Student: The target is an Ig-like domain-containing protein.

Target sequence: IAAGTGLISVLLAPAVGERSSSREVVGYVGQNVTLSCTYDTKDGQLPACWGRGSVPVSGCSQQLISSDGGGIKEGSRVSSRYQLLGRLDEGDVSLTILDITADDAGTYGCRVEIVGWFNDEKHQINLVVKEG

Starting minibinder: SMEDVLNMSKEELLELLKAQARKTKRRAKNSKALRTYMDDVFEFNEVYFKGRGEFKQYRKTAKKAEEFEKAKGPKQAEILLEIYEDMLKFIKQ

Predicted structure:
Amino acid sequence: IAAGTGLISVLLAPAVGERSSSREVVGYVGQNVTLSCTYDTKDGQLPACWGRGSVPVSGCSQQLISSDGGGIKEGSRVSSRYQLLGRLDEGDVSLTILDITADDAGTYGCRVEIVGWFNDEKHQINLVVKEG
Amino acid sequence: SMEDVLNMSKEELLELLKAQARKTKRRAKNSKALRTYMDDVFEFNEVYFKGRGEFKQYRKTAKKAEEFEKAKGPKQAEILLEIYEDMLKFIKQ
Repeated sequence: IAAGTGLISVLLAPAVGERSSSREVVGYVGQNVTLSCTYDTKDGQLPACWGRGSVPVSGCSQQLISSDGGGIKEGSRVSSRYQLLGRLDEGDVSLTILDITADDAGTYGCRVEIVGWFNDEKHQINLVVKEG
Repeated sequence: SMEDVLNMSKEELLELLKAQARKTKRRAKNSKALRTYMDDVFEFNEVYFKGRGEFKQYRKTAKKAEEFEKAKGPKQAEILLEIYEDMLKFIKQ
């Protein structure tokens, strides 16, 4: 509900047939924060990725970590500070960022690859970092 | 929507097709998924190639779609991936 009030002109261009959401999370320097991303596993465990910035037409921009559906792709993790700590078999691909700093502030994108063209779930979360 | 492809740049189309080919290959053993991707490819063929008057490429894709319908198992995945390659070659040139 509160996330909806920050959606200035968000109606402009969702791709037809794709699910997306936009939210804001507040964290404090030195804390760990979790940016939520979950999906329905009725069709099995699905590939997902996290990146900095908006979710692009394909994949994730400035990718931080990804899962191939069966587990974390260790080669995809750009820093040990990025973790997928949720139950992957339950569709929880939430990103935990350890020991955040001011540089971690900004938009993060989660993409879950759904079968078919234009069906991916896309989530954008703005992380606000306070000194505290 | 599929109609959005008419407004994509060459680079965006190439990225889209490469991404969809990768997603399709990941699910090559899932016949339900292959059906879904074939339907999407057919719609793209209608919207983009037929819609832009590229009838030679449109018919080439349509012929392979018929081959897909007659094939089973790994051959269906093979045919679908060939369609993506043909489309990529067309868009690159």

All structures and effects on binding here are computed, reflecting a prediction model's judgment of the interface rather than any measurement.

What happens with V5K? The binder's V5 rests against target F118.

Tutor: It brings a large predicted loss, and the binder can no longer be placed reliably on the target. A charged lysine is probably a poor substitute for a small nonpolar side chain beside an aromatic ring.

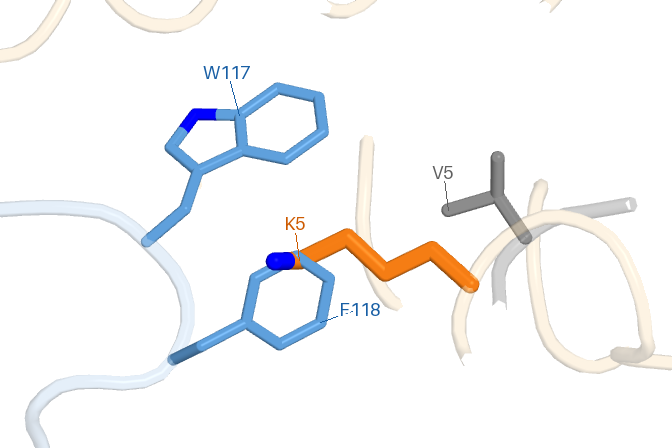
V5K laid onto the earlier pose near target W117 and F118, with the old side chain gray, the new one orange and target residues blue. Dashes in these pictures mark polar contacts in a single prediction; the text counts only contacts that most of the models share.

Student: And M2I+D40I? M2 touches target W117 and F118, while D40 lies against W117 and hydrogen-bonds to its backbone.

Tutor: The pair is predicted to be very harmful, leaving no trustworthy binding arrangement. Isoleucine cannot make aspartate's hydrogen bond, which may matter, but either substitution could be responsible.

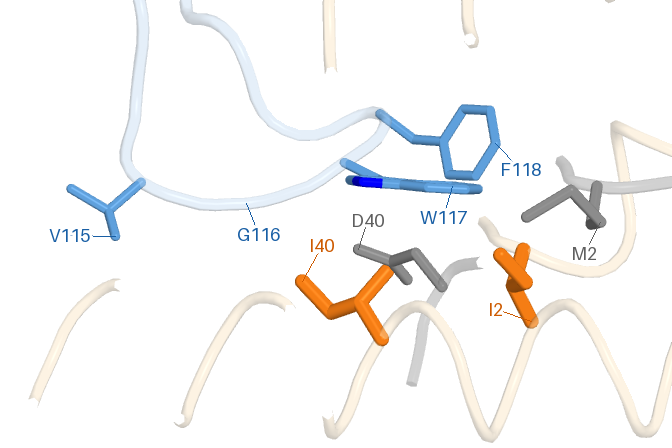
M2I+D40I with target V115, G116, W117 and F118.

Student: What about E15R+K23R? E15 hydrogen-bonds to target S58. K23 touches target E113, hydrogen-bonds to the backbone of I114 and G116, and forms a salt bridge with D120.

Tutor: Predicted binding is about unchanged, so the starting design stays. R15 has no lasting contact. R23 forms salt bridges with target E113 and D120, but lacks lysine's backbone bonds and approaches the target's positive R111. Binder R27 and Y37 also lose their backbone bonds, while M8 reaches target F118. These gains and losses may cancel.

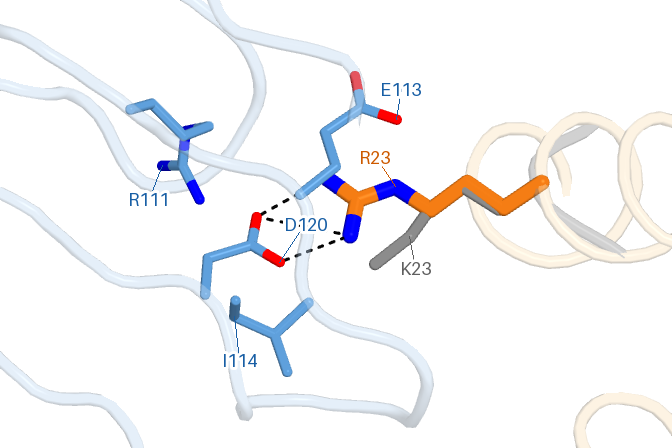
K23R, with the old binder laid onto the new pose, near target R111, E113, I114 and D120.

Student: L16 sits against target W117 and F118. How does L16F fare?

Tutor: It gives a predicted gain and becomes the best design so far. F16 keeps both aromatic neighbors and also reaches target V57. The larger, flat side chain probably fills this nonpolar patch more fully.

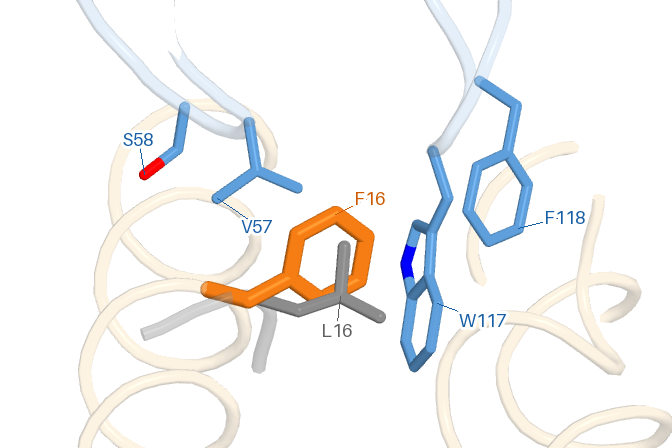
L16F with target V57, S58, W117 and F118.

Student: From there, what does F16W+Y37M do? F16 has those contacts, and Y37 lies along target V115, G116 and W117, hydrogen-bonding to the G116 backbone.

Tutor: It is predicted to destabilize the complex greatly. W16 trades target V57 for S58, and M37 keeps tyrosine's neighbors without the hydrogen bond. Other contacts shift too, with binder A33 and T36 leaving target V115. Excess bulk at 16 or the missing ring at 37 could be the cause.

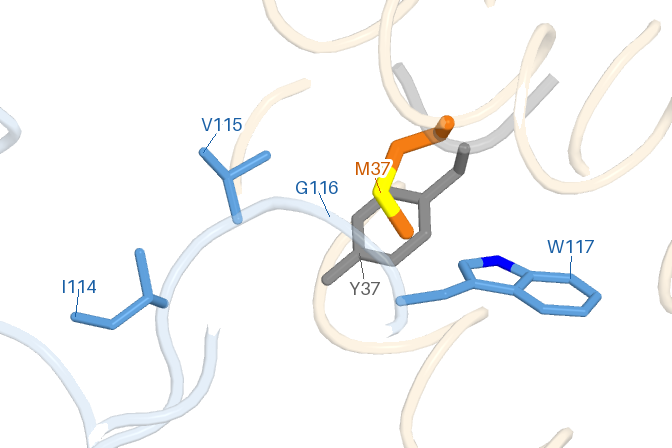
Y37M with target I114, V115, G116 and W117.

Student: How about L17G+D40T? Both original residues touch target W117, with D40 also bonding to its backbone.

Tutor: The predicted loss is large. G17 makes no consistent contact, and T40 touches W117 without the bond. Glycine also tends to weaken helices, so both substitutions may contribute.

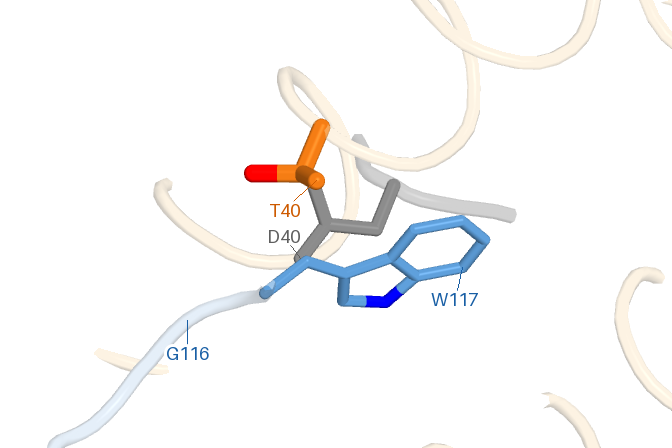
D40T beside target G116 and W117.

Student: What of R26E+R27T? R26 touches target P47 and forms a salt bridge with E113, and R27 rests on target V115.

Tutor: Together they are predicted to be helpful, and this variant, which retains F16, becomes the best design so far. E26 sits near the like-charged target E113 and T27 only grazes V115, so their own contacts don't explain the gain. Binder R22 now forms a salt bridge with E113, which may compensate. Neither substitution can be credited alone.

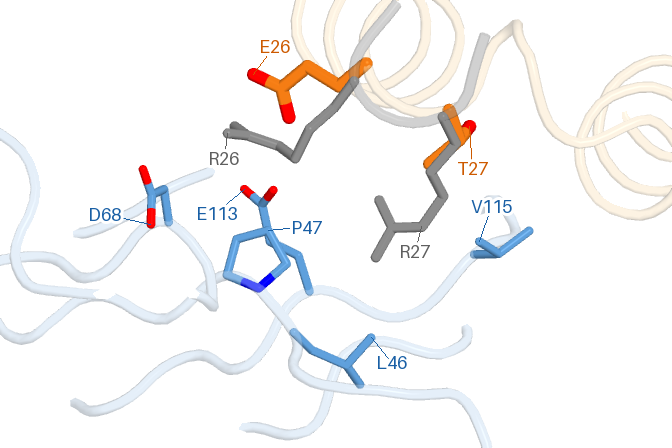
R26E+R27T with target L46, P47, D68, E113 and V115.

Student: M2 contacts target W117 and F118. What does M2L change?

Tutor: It is predicted to be harmless but no better, so M2 stays. L2 touches only F118, while binder V5 meets F118 and binder V41 meets W117. Nearby nonpolar residues seem able to share this job.

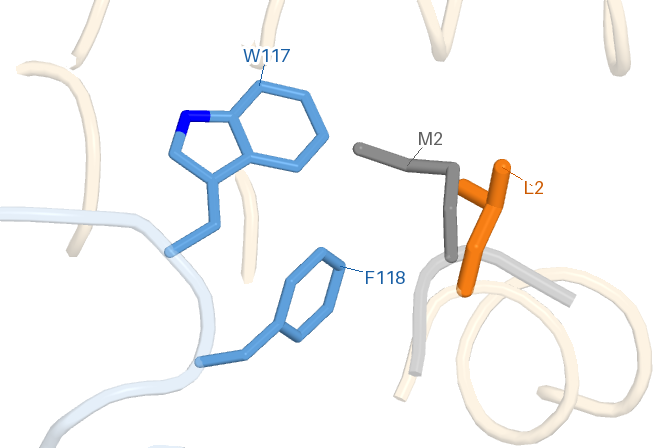
M2L beside target W117 and F118.

Student: And T27I+D40F? T27 grazes target V115, and D40 holds the backbone of target W117.

Tutor: That variant is predicted to be very harmful. I27 has no stable contact. F40 spreads over target G116, W117 and F118 but cannot hydrogen-bond, which suggests that extra nonpolar contact does not replace the polar link.

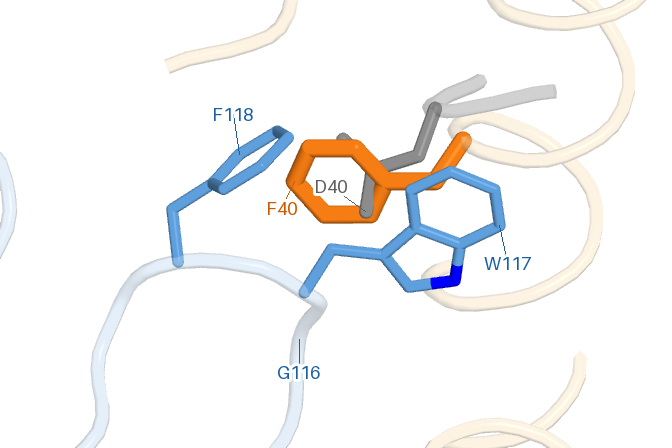
D40F with target G116, W117 and F118.

Student: A33 sits against target V115. What happens with A33W?

Tutor: There is a predicted loss. W33 still touches V115 and finds no additional partner. Alanine may already fill the available space, leaving a large ring hard to accommodate.

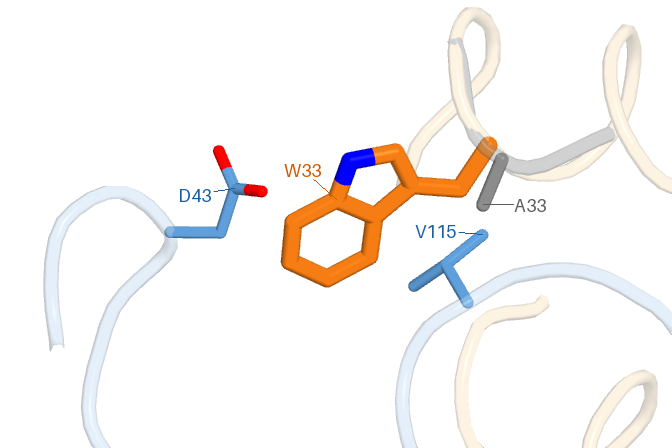
A33W with target D43 and V115.

Student: What about Y37I+Y84H? Y37 spans target V115 to W117 and bonds to the G116 backbone, while Y84 touches and hydrogen-bonds to W117.

Tutor: These are predicted to destabilize the complex severely. I37 keeps only V115 and H84 scarcely reaches W117, although binder M87 now meets W117 and binder V5 meets F118. The likely cost is losing both tyrosines' packing and hydrogen bonds around the target tryptophan.

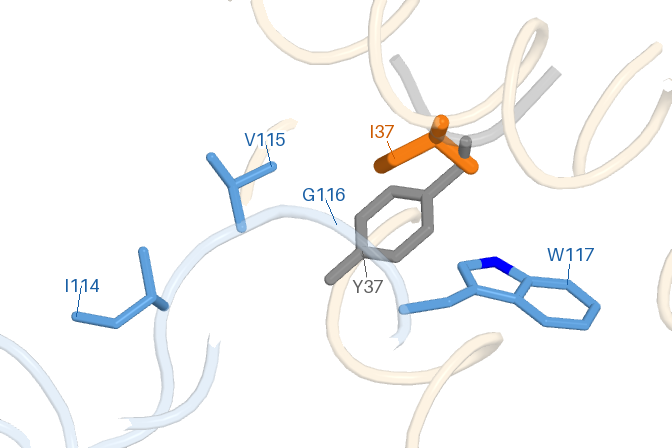
Y37I with target I114, V115, G116 and W117.

Student: R22 forms the salt bridge with target E113, and F44 lies against target W117. How does R22P+F44W do?

Tutor: It shows a large predicted loss, with no dependable model of the complex. Proline removes the charge and may disrupt the binder's second helix, while tryptophan could crowd target W117. Their effects can't be separated.

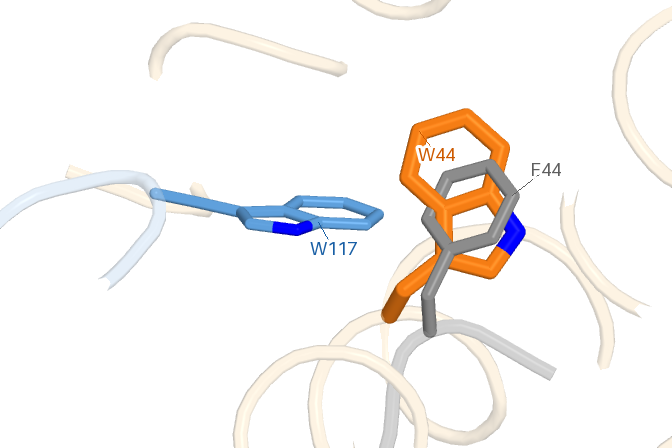
F44W beside target W117.

Student: And A33L+T36Y, where both original residues touch target V115?

Tutor: The combination is predicted to be harmful. Y36 keeps that contact, but L33 only brushes it. Binder V5 and V41 pick up target F118 and W117, respectively. Larger side chains may stop this part of the third helix from settling against V115.

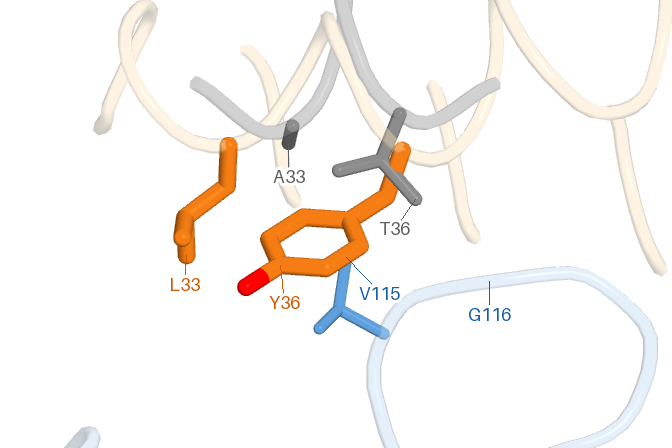
A33L+T36Y with target V115 and G116.

Student: Q20 and F44 both border target W117. What does Q20W+F44W do?

Tutor: Predicted binding falls sharply, and no reliable placement emerges. Two added tryptophans probably overfill the space around W117. Both variants containing F44W behave this way, but each carries another substitution that could be to blame.

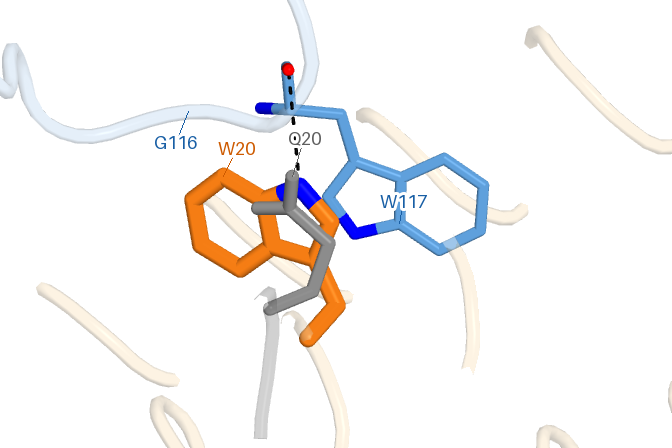
Q20W with target G116 and W117.

Student: What about F44M alone, at that same contact with target W117?

Tutor: It is predicted to be about neutral, so F44 stays. M44 still touches W117, binder M87 joins it, and binder V5 meets target F118. A flexible nonpolar side chain apparently serves about as well as the ring.

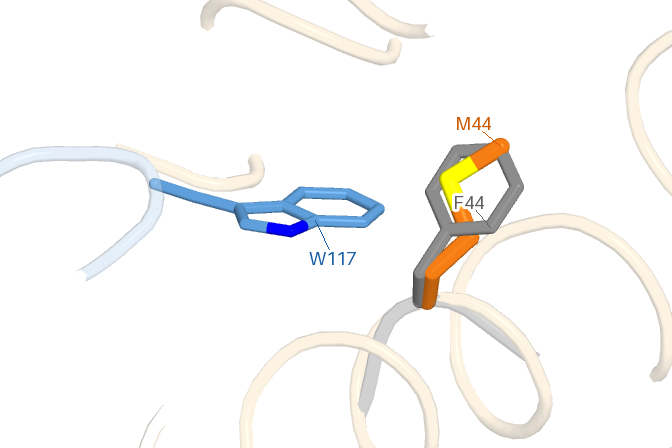
F44M beside target W117.

Student: How does E12W+D40W fare? E12 just brushes target V57, and D40 has its bond to the target W117 backbone.

Tutor: The result is a large predicted loss. W12 settles against V57, and W40 covers target G116, W117 and F118. Despite the added contact, the backbone bond is missing again, which is a plausible cause alongside the extra bulk.

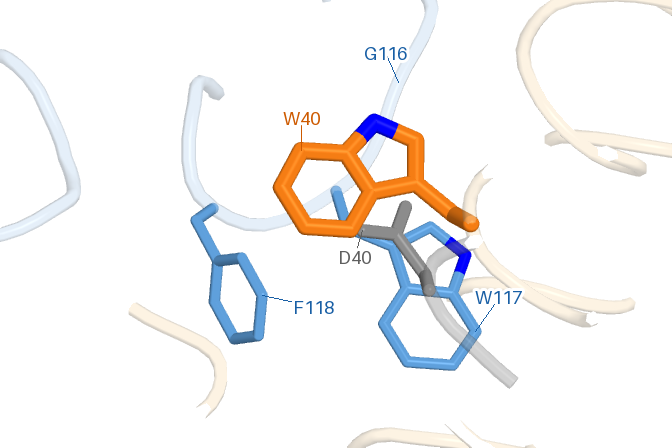
D40W with target G116, W117 and F118.

Student: And Y37S? The tyrosine covers target V115, G116 and W117 and bonds to the G116 backbone.

Tutor: By itself, it is predicted to be very harmful. S37 hardly reaches G116 and W117. Binder F16 loses target F118 and binder T36 loses V115, though binder V5 and V41 gain contact with W117. Serine retains a hydroxyl, so tyrosine's reach and broad ring are probably what this position needs.

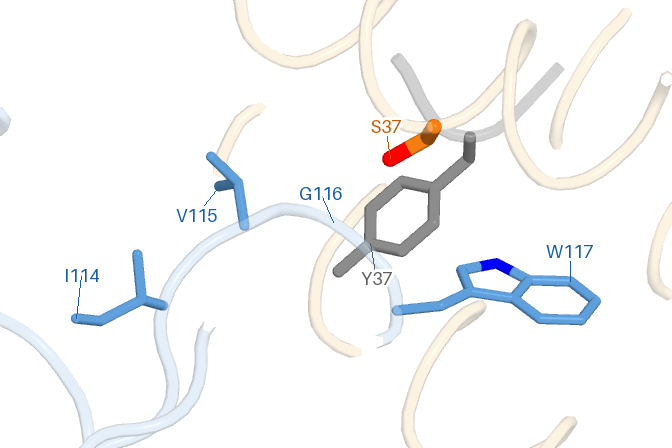
Y37S with target I114, V115, G116 and W117.

Student: What does A33L do on its own, where alanine meets target V115?

Tutor: It is predicted to destabilize the complex. L33 touches V115, but binder T36 no longer does, while binder E12 gains target V57. Leucine may push its neighbor away, consistent with a preference for something small at 33.

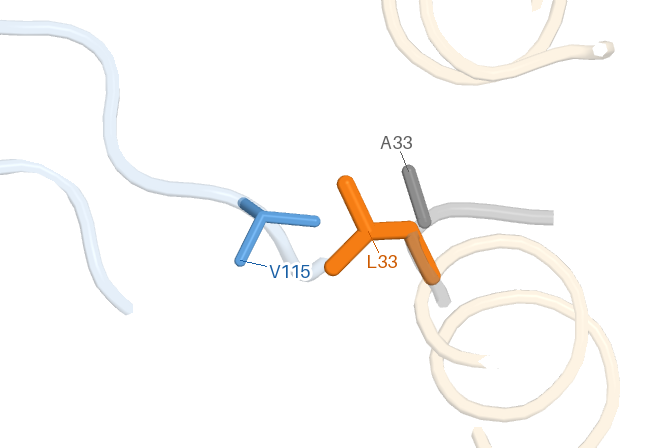
A33L beside target V115.

Student: What about Y37V+D40F? Both original residues lie against the target loop, bonding to its backbone at G116 and W117, respectively.

Tutor: A large predicted loss follows. V37 only skims the loop, and F40 touches target W117 and F118 with no hydrogen bond. Binder F16, T36 and Y84 lose their packing against F118, V115 and W117, respectively. Removing both backbone links probably loosens the surrounding fit.

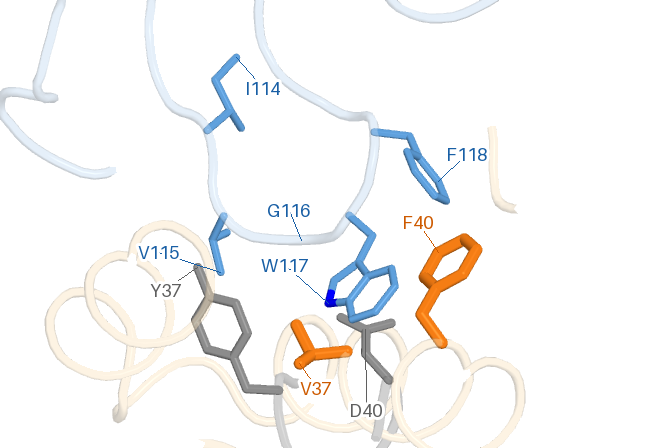
Y37V+D40F with target I114, V115, G116, W117 and F118.

Student: Which design is best overall?

Tutor: The one carrying L16F+R26E+R27T, a large predicted gain over the start, with a confidently modelled interface.

Final sequence: SMEDVLNMSKEELLEFLKAQARKTKETAKNSKALRTYMDDVFEFNEVYFKGRGEFKQYRKTAKKAEEFEKAKGPKQAEILLEIYEDMLKFIKQ

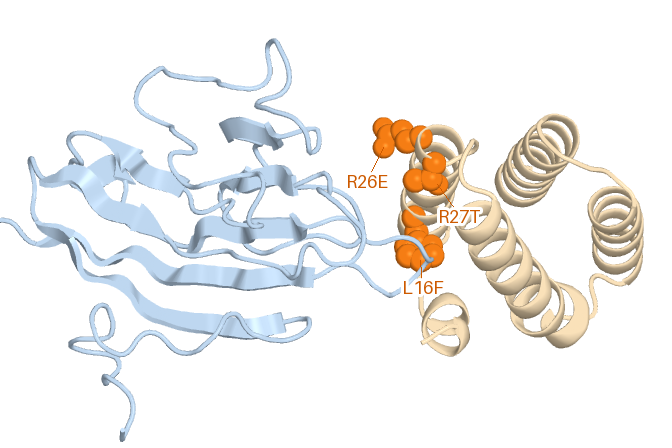
The final complex, with the target pale blue, the binder pale orange and the side chains from L16F+R26E+R27T as orange spheres.

Student: What does this target want from a binder?

Tutor: The predictions favor a snug enclosure of the target loop from V115 to F118, centered on W117. Binder positions 2, 16, 17 and 44 supply nonpolar surfaces, alongside Q20 and the hydrogen-bonding Y84. Phenylalanine is preferred to leucine at 16, while leucine at 2 and methionine at 44 are tolerated.

They also favor polar links to the loop's backbone from binder Y37 and D40. Every variant replacing either brings a large predicted loss, though D40 is never changed alone. Near target V115, binder position 33 is best kept small, with T36 beside it. Positive side chains at binder 22 and 23 pair with target E113 and D120, whereas the arginines at 26 and 27 are dispensable.

The predictions argue against lysine at 5, a short side chain at 37 and bulk at 33. With less certainty, because the evidence comes from paired substitutions, they also disfavor nonpolar replacements for D40, glycine or proline in the second helix, and tryptophans crowded around target W117.